Point mutations in a minibinder against a Deinococcus Uma2 family endonuclease

The target is a Uma2 family endonuclease from Deinococcus, or possibly one domain of it.

Target sequence: MYPLHGQAGASKRHTLIGGNIFGTLYQNARKAGGHLYQNDMKLVVEGSAFVYPDVMLVWEPDDGSPHAETSPCLLVEVLSESTASHDRFGKHGIYTTIPSLQTYLIVEQSERRVYAYGRDGERWVLSDLQGEGHIDLPCLGRRLSLDETYDGVV

Starting sequence of the 91-residue minibinder: RRRRRRRRRINVVMSPPLAAIAMLFDRELRRFLFRMARAPASSDDDDDEVEYAMTNEDLEEFLEEVLETKPDNPEIQDRARRALEAVRAAQ

A model of the two together, with the target as the first chain:
């Protein structure tokens, strides 16, 4: 019934927003040969605790374990309403050390707002998108709009 | 207007060490960063995309705020102090 670690289920908004993102991107990823995971695939970051991202896209699956990935191209975290901390993705993880990572999204559940961390060569671009707009997803060669992300929720 | 929440996209260009710190932010620090980035923008339309490159003064102010608001996070403290030292040394 409850998640073992959270003791309470994710909010309805959290679940629906994650599902919107996953569902919007799933067929693109599958047809292109990528592995798109939702919630239940572990991400292991070297020298850090492991986490379960809300959505994760991997092109080069880790052959060493059927239970974990290490080389994501896209990561999505949908924030809990009660905190601004990184409690679900581990306070120890630093995703810039993952060479494959191109995009990391932090998605608010209480308003239409996304912070997007995008790799741009040797630099990163951090974007604050509110209300409407789109996020480029180089991993999939498409965009993800805030309308798609928040459809039916906020 | 009733649906003029369509907002500008604010982009902040960051080095990898700064981005690593930024990925550890909570909601408060993210909002502080983008409040800082928005202050110099002068835009007059609905779909503006604003590009902001932090000056050394902005970086210093930002890193000082990080150190003040996250006193109990050793990783953030260490990374921010090193970044701040680098910013100050480069001036």
């Amino acid at each position: 019934m409850y998640p073992l670690h959270g003791q309470a289920g994710a909010s309805k908004r959290h679940t629906l927003i994650g599902g919107n993102i996953f569902g919007t991107l799933y067929q693109n990823a599958r047809k292109a040969g990528g592995h798109l995971y939702q919630n239940d695939m572990k991400l292991v970051v070297e020298g850090s605790a492991f986490v379960y991202p809300d959505v994760m896209l991997v092109w080069e699956p880790d052959d060493g374990s059927p239970h974990a990935e290490t080389s994501p191209c896209l990561l999505v975290e949908v924030l809990s309403e009660s905190t601004a901390s990184h409690d679900r993705f581990g306070k120890h993880g630093i995703y810039t050390t993952i060479p494959s990572l191109q995009t990391y999204l932090i998605v608010e559940q209480s308003e239409r707002r996304v912070y997007a961390y995008g790799r741009d060569g040797e630099r990163w671009v951090l974007s604050d998108l509110q209300g409407e707009g789109h996020i480029d997803l180089p991993c999939l060669g498409r965009r993800l709009s805030l309308d798609e992300t928040y459809d039916g929720v906020v | 207007r009733r649906r003029r929440r369509r907002r500008r996209r604010i982009n902040v260009v960051m080095s990898p060490p700064l981005a690593a710190i930024a990925m550890l932010f909570d909601r408060e620090l993210r909002r502080f960063l983008f409040r800082m980035a928005r202050a110099p923008a002068s835009s007059d339309d609905d779909d503006d995309e604003v590009e902001y490159a932090m000056t050394n003064e902005d970086l210093e102010e930002f890193l000082e705020e990080v150190l003040e608001t996250k006193p109990d996070n050793p990783e953030i403290q260490d990374r921010a102090r090193r970044a701040l030292e680098a910013v100050r040394a480069a001036q």

All structures and binding effects described here are computed predictions, not experimental measurements.

Round 1 tests V13E in the binder's first strand, where V13 rests against target R123. The predicted affinity conferred by V13E trails that of the starting design, which remains the incumbent, or best design so far. E13 lies close to target D120, and repulsion between the acidic side chains is a likely cause. Nearby, binder R7 loses its contact with target Q130, while binder R8 gains a backbone hydrogen bond to it.

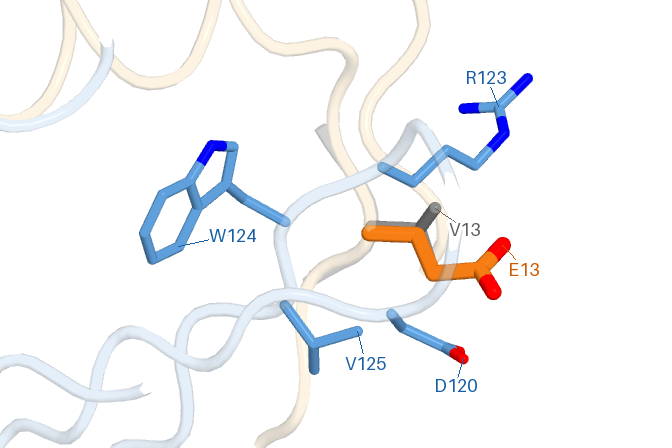
V13E, with the old side chain in gray, the new one in orange, and target D120, R123, W124 and V125 in blue. Dashes in these pictures mark polar contacts in a single prediction; the text counts only contacts that most of the models share.

Round 2 introduces M23F in the binder's first helix, where M23 contacts target Y95, T96, Y104, Y117 and W124. With M23F, the binder is predicted to hold the target less firmly. The ring keeps these neighbors and adds target H92 and G93, but binder R27 loses its hydrogen bond to target S80, and binder R31 its salt bridge to target E111. A rigid ring may fit here only by shifting the second helix.

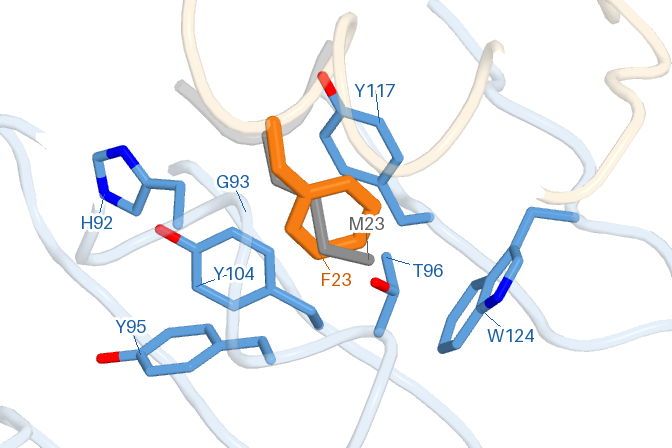
M23F among target H92, G93, Y95, T96, Y104, Y117 and W124.

Round 3 makes the mutation F25Q in the loop between the binder's first two helices, where F25 has no persistent contact with the target. The F25Q variant looks, in prediction, like a far worse binder than the incumbent. It cannot be placed reliably on the target, so contacts offer no explanation. The phenylalanine may support the binder's own fold around this turn.

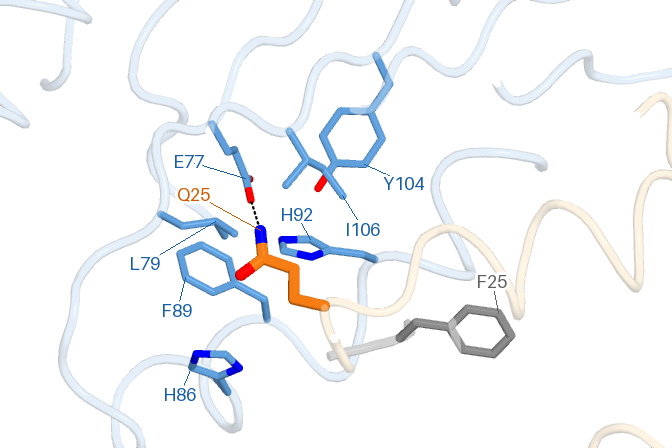
F25Q, shown with target residues including L79, H86, F89 and I106.

Round 4 tests A19L in the first helix, where the alanine lies against target W124. In comparison to the incumbent, the binder carrying A19L shows a large loss of predicted affinity. No dependable bound arrangement emerges. The space beside the tryptophan probably accommodates a methyl group but not a leucine.

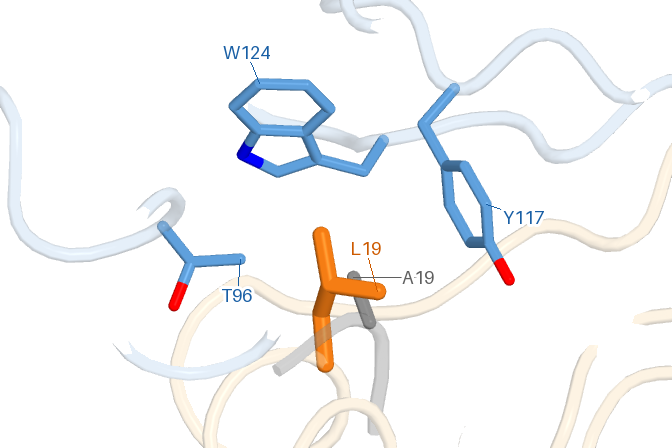
A19L beside target T96, Y117 and W124.

Round 5 applies the same substitution to the next residue, A20L, where the alanine touches target T96. Predicted binding by the A20L variant falls far behind that of the incumbent. The position of the binder is again uncertain. This face of the helix seems to approach the target too closely to accept the added bulk.

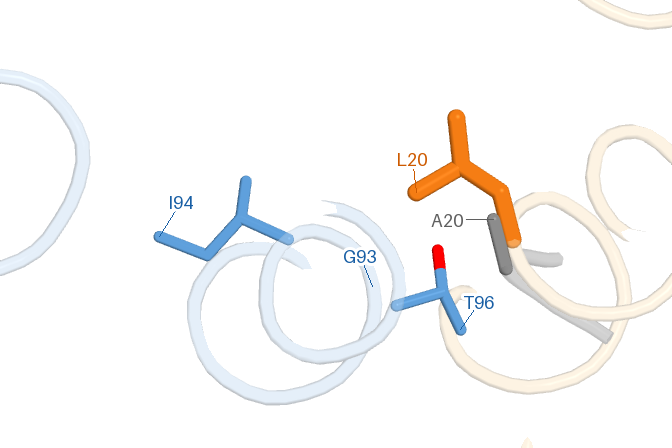
A20L beside target G93, I94 and T96.

Round 6 introduces L24W at the end of the first helix, where the leucine only grazes target G93 and I94. The computed affinity conferred by L24W is below that of the incumbent. W24 settles against target G90, and binder A20 and M23 gain contacts with the same target helix, but binder M14 parts from target L126. The large indole may tilt the binder toward that helix at the expense of packing along the strand.

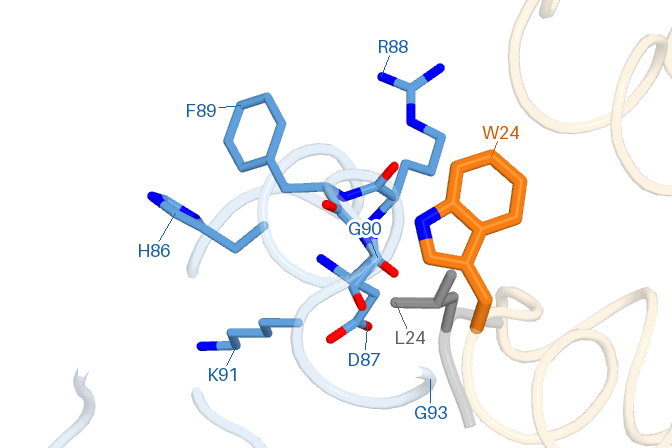
L24W with target residues including H86, F89, G90 and G93.

Round 7 tests M14I in the first strand, where the methionine makes a backbone hydrogen bond with target W124 and leans on target L126. With M14I, the binder is expected to hold the target far less firmly. The variant yields no trustworthy model of the complex. Isoleucine is also hydrophobic, but it branches next to the backbone and may lack the reach and flexibility needed here.

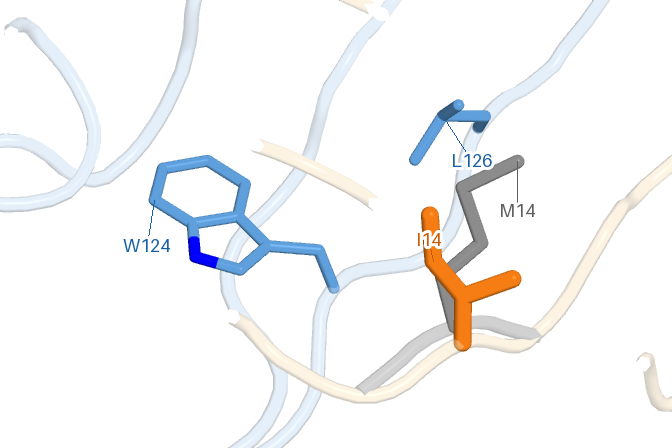
M14I beside target W124 and L126.

Round 8 places L33Q in the binder's second helix, where the leucine makes marginal contact with target L126. The modelled L33Q variant looks like a much worse binder than the incumbent. Its placement is unresolved, and so light a contact hardly explains so large an effect. The leucine may help to organize a hydrophobic patch that tolerates a polar amide poorly.

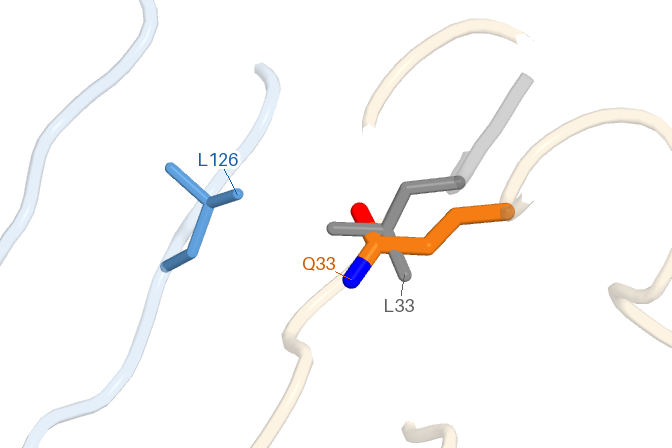
L33Q beside target L126.

Round 9 tests L24Q, replacing the first-helix leucine that brushes target G93 and I94. In comparison to the incumbent, the binder carrying L24Q shows a gain in predicted affinity, and it becomes the new incumbent. Q24 rests against target G90. Tryptophan reaches that glycine too, so this contact alone does not explain the gain. A slender, polar side chain may suit the position while leaving the other contacts undisturbed.

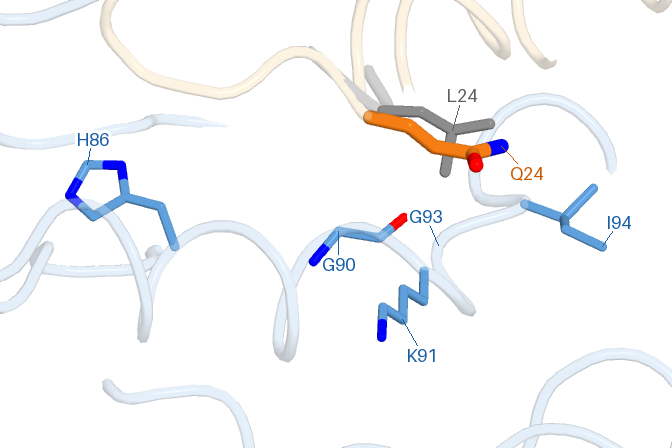
L24Q with target H86, G90, K91, G93 and I94.

Round 10 adds D26P to the L24Q design, at the start of the second helix, where the aspartate lightly touches target T83 and D87. Predicted binding by the D26P variant surpasses that of the incumbent, and both mutations are carried forward. P26 nestles against target L79, F89 and I106. Binder I10, M14 and A20 gain contacts with target D128, Y117 and G93, respectively, while binder R9, M23 and R30 lose theirs with target H134, Y95 and I106. Proline plausibly helps by covering a hydrophobic patch, removing a negative charge near target D87 and stiffening the first turn of the helix.

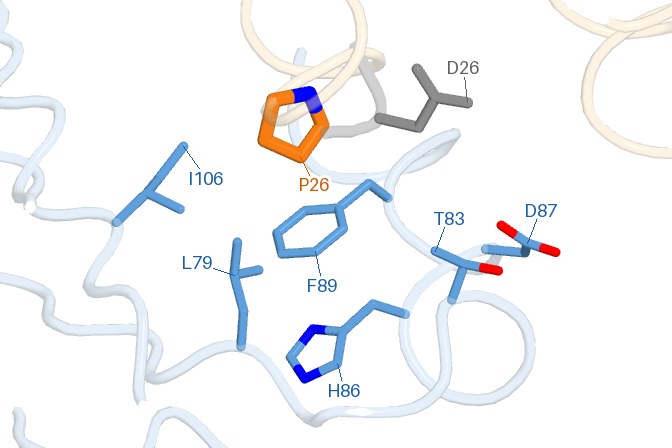
D26P with target L79, T83, H86, D87, F89 and I106.

Round 11 tests R27E in the second helix. The arginine lies against target L79, donates a hydrogen bond to the backbone of target S80 and forms a salt bridge with target E108. The predicted affinity conferred by R27E trails that of the incumbent by a wide margin. E27 exchanges all of these interactions for a hydrogen bond to target H86. The charge reversal probably removes an anchor, since glutamate can neither pair with an acid nor donate to a backbone carbonyl.

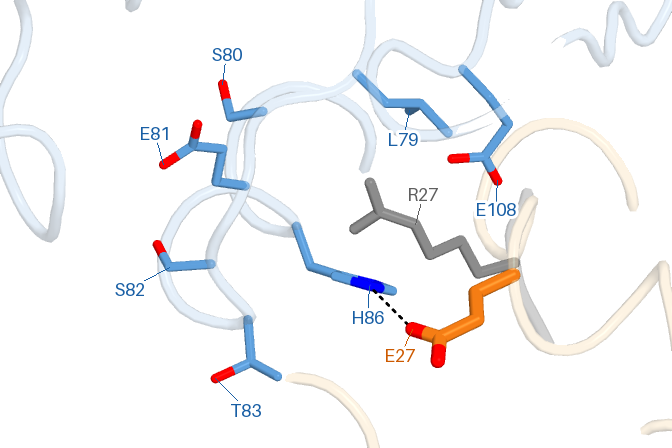
R27E with target residues including L79, S80, H86 and E108.

Round 12 introduces R30L one turn further along. In the incumbent, R30 forms salt bridges with target E108 and E111, hydrogen-bonds to target Y115 and sits against the like-charged target R113. With R30L, the binder is predicted to hold the target less firmly. L30 contacts only Y115, and binder L33 loses its packing against target Y115 and D128. The arginine's polar network appears to be worth more than relief from the neighboring positive charge.

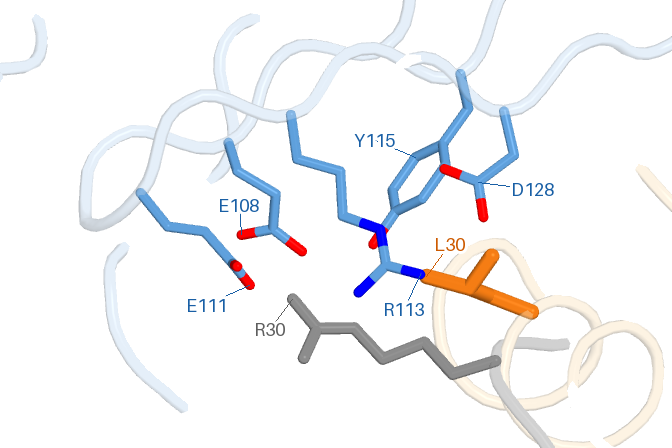
R30L with target E108, E111, R113, Y115 and D128.

Round 13 tests I10L in the first strand, where the isoleucine both packs against target D128 and pairs with its backbone. In prediction, the I10L variant looks like neither a better nor a worse binder than the incumbent, which is retained. L10 keeps the backbone hydrogen bond but loses the packing, while binder R9 gains a hydrogen bond to the backbone of target H134. Strand pairing may matter more here than the exact side-chain shape.

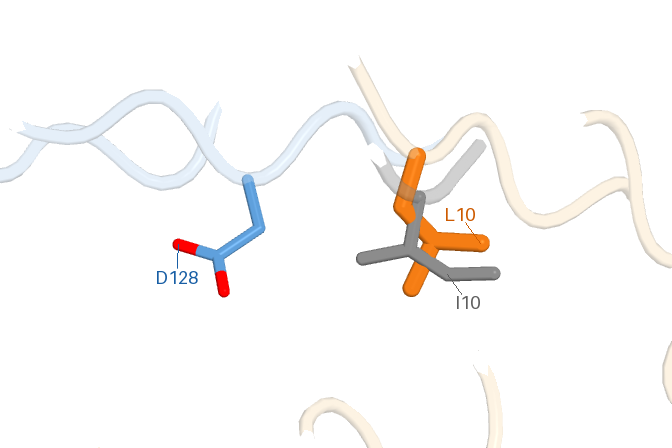
I10L beside target D128.

Round 14 makes the mutation L33Y in the second helix, where the leucine now contacts target Y115, L126 and D128. In comparison to the incumbent, the binder carrying L33Y shows a loss of computed affinity. Y33 lies along target L126, S127 and D128 and hydrogen-bonds to the D128 backbone, while binder I10 loses both its pairing and its packing with that residue. The tyrosine may compete with the binder's own strand. Together with L33Q, this suggests a preference for a nonpolar side chain of moderate size.

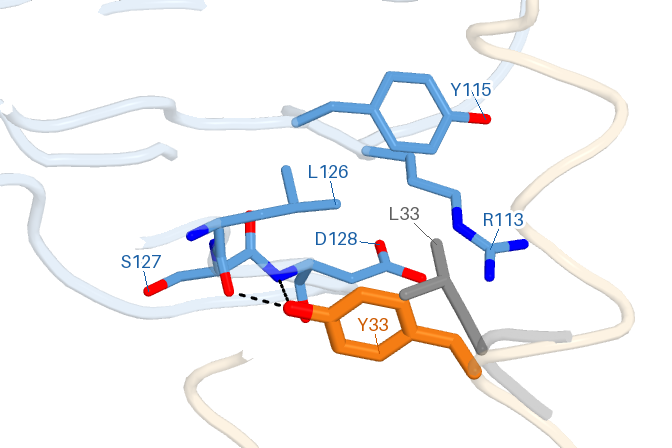
L33Y with target R113, Y115, L126, S127 and D128.

Round 15 tests F34L in the second helix. F34 touches target Y115, L126, S127 and D128 in the starting design but has no lasting target contact in the incumbent. Predicted binding by the F34L variant resembles that of the incumbent, and the mutation is not kept. L34 likewise finds no steady partner, consistent with a position that now contributes little to the interface.

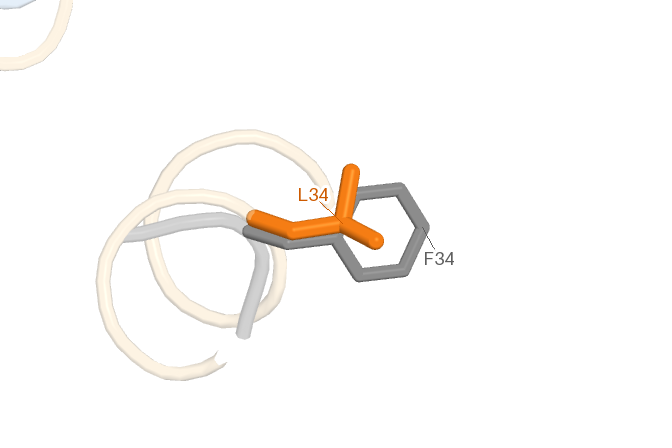
F34L, with no target residue near enough to be drawn.

Round 16 introduces F25M in the loop, where the phenylalanine still makes no stable contact with the target. The modelled affinity conferred by F25M falls short of that of the incumbent. M25 just reaches target F89, and despite some new contacts elsewhere, binder I10 separates from target D128 and binder M14 from target Y117. As with F25Q, the effect may be indirect, with hydrophobic methionine a partial substitute for a ring that shapes the binder.

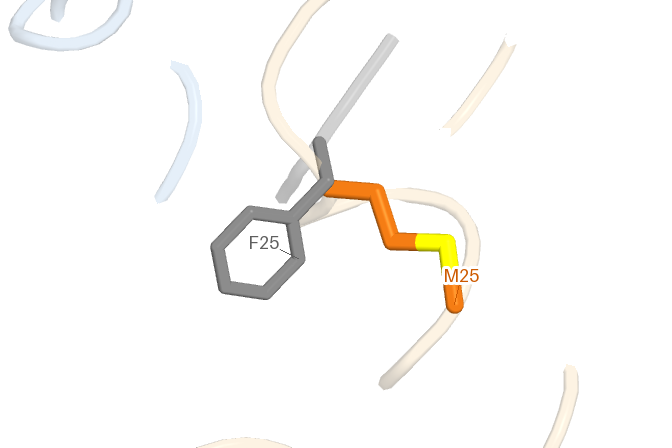
F25M, with no target residue close enough to appear.

Round 17 tests R27A, truncating the second-helix arginine that engages target L79, S80 and E108. With R27A, the binder is expected to hold the target much less firmly. A27 makes only a glancing contact with target H86. Because alanine introduces no negative charge, the result suggests that losing the arginine's own interactions is enough to be costly.

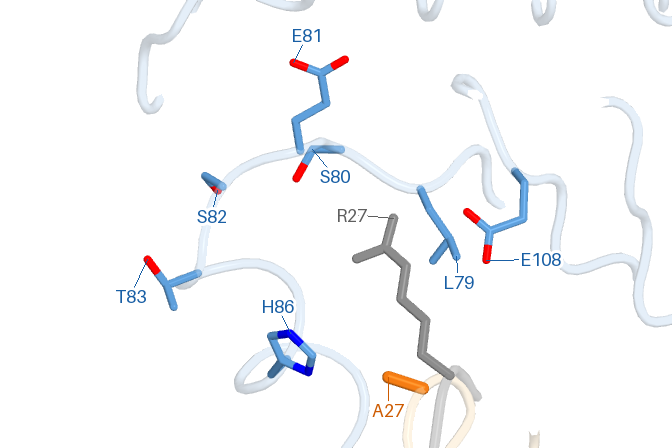
R27A with target residues including L79, S80, H86 and E108.

Round 18 introduces R27N, replacing the same partner of target L79, S80 and E108 with a short amide. The modelled R27N variant looks like a worse binder than the incumbent. N27 hydrogen-bonds to target H86 but preserves none of the arginine's contacts. Making that bond without a negative charge may explain why the penalty is milder than with glutamate or alanine.

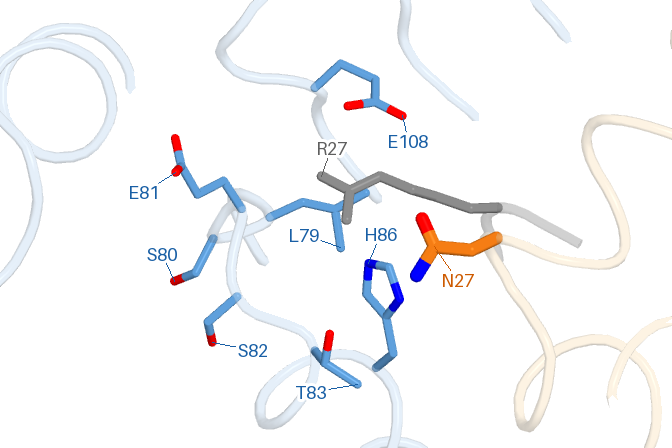
R27N with target residues including L79, S80, H86 and E108.

The best design overall is that of round 10, which carries L24Q and D26P. It is predicted to bind far better than the starting design, and its interface is modelled with confidence.

Final sequence: RRRRRRRRRINVVMSPPLAAIAMQFPRELRRFLFRMARAPASSDDDDDEVEYAMTNEDLEEFLEEVLETKPDNPEIQDRARRALEAVRAAQ

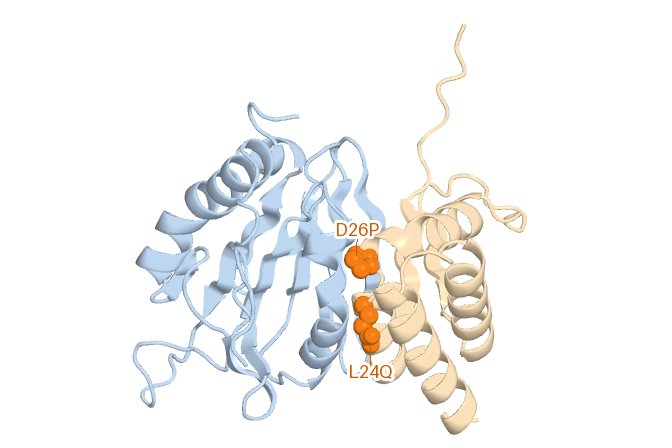
The whole final complex, with the target in pale blue, the binder in pale orange and the side chains changed by L24Q and D26P as orange spheres.

Against this target, the predictions favor a binder that combines strand pairing with two closely fitted helices. Binder I10, V12 and M14 pair through their backbones with target D128, L126 and W124. Position 10 accepts isoleucine or leucine, whereas position 14 prefers methionine to isoleucine. In the first helix, the predictions favor small side chains at binder positions 19 and 20, a flexible methionine at 23 among target Y104, Y117 and W124, and glutamine over leucine or tryptophan at 24. Phenylalanine is preferred at binder position 25, possibly for the binder's own structure.

In the second helix, the favored residues are proline at 26, against target L79, F89 and I106, arginines at 27 and 30, facing the acidic patch of target E108 and E111, and leucine at 33, beside target Y115 and L126. Binder position 34 takes leucine as readily as phenylalanine. The predictions argue against an acid at binder position 13 near target D120, added bulk at 19, 20, 23 or 24, removal of either arginine at 27 or 30, and a polar or larger side chain at 33. They also counsel caution over new contacts that come at the expense of the strand pairing or the salt bridges.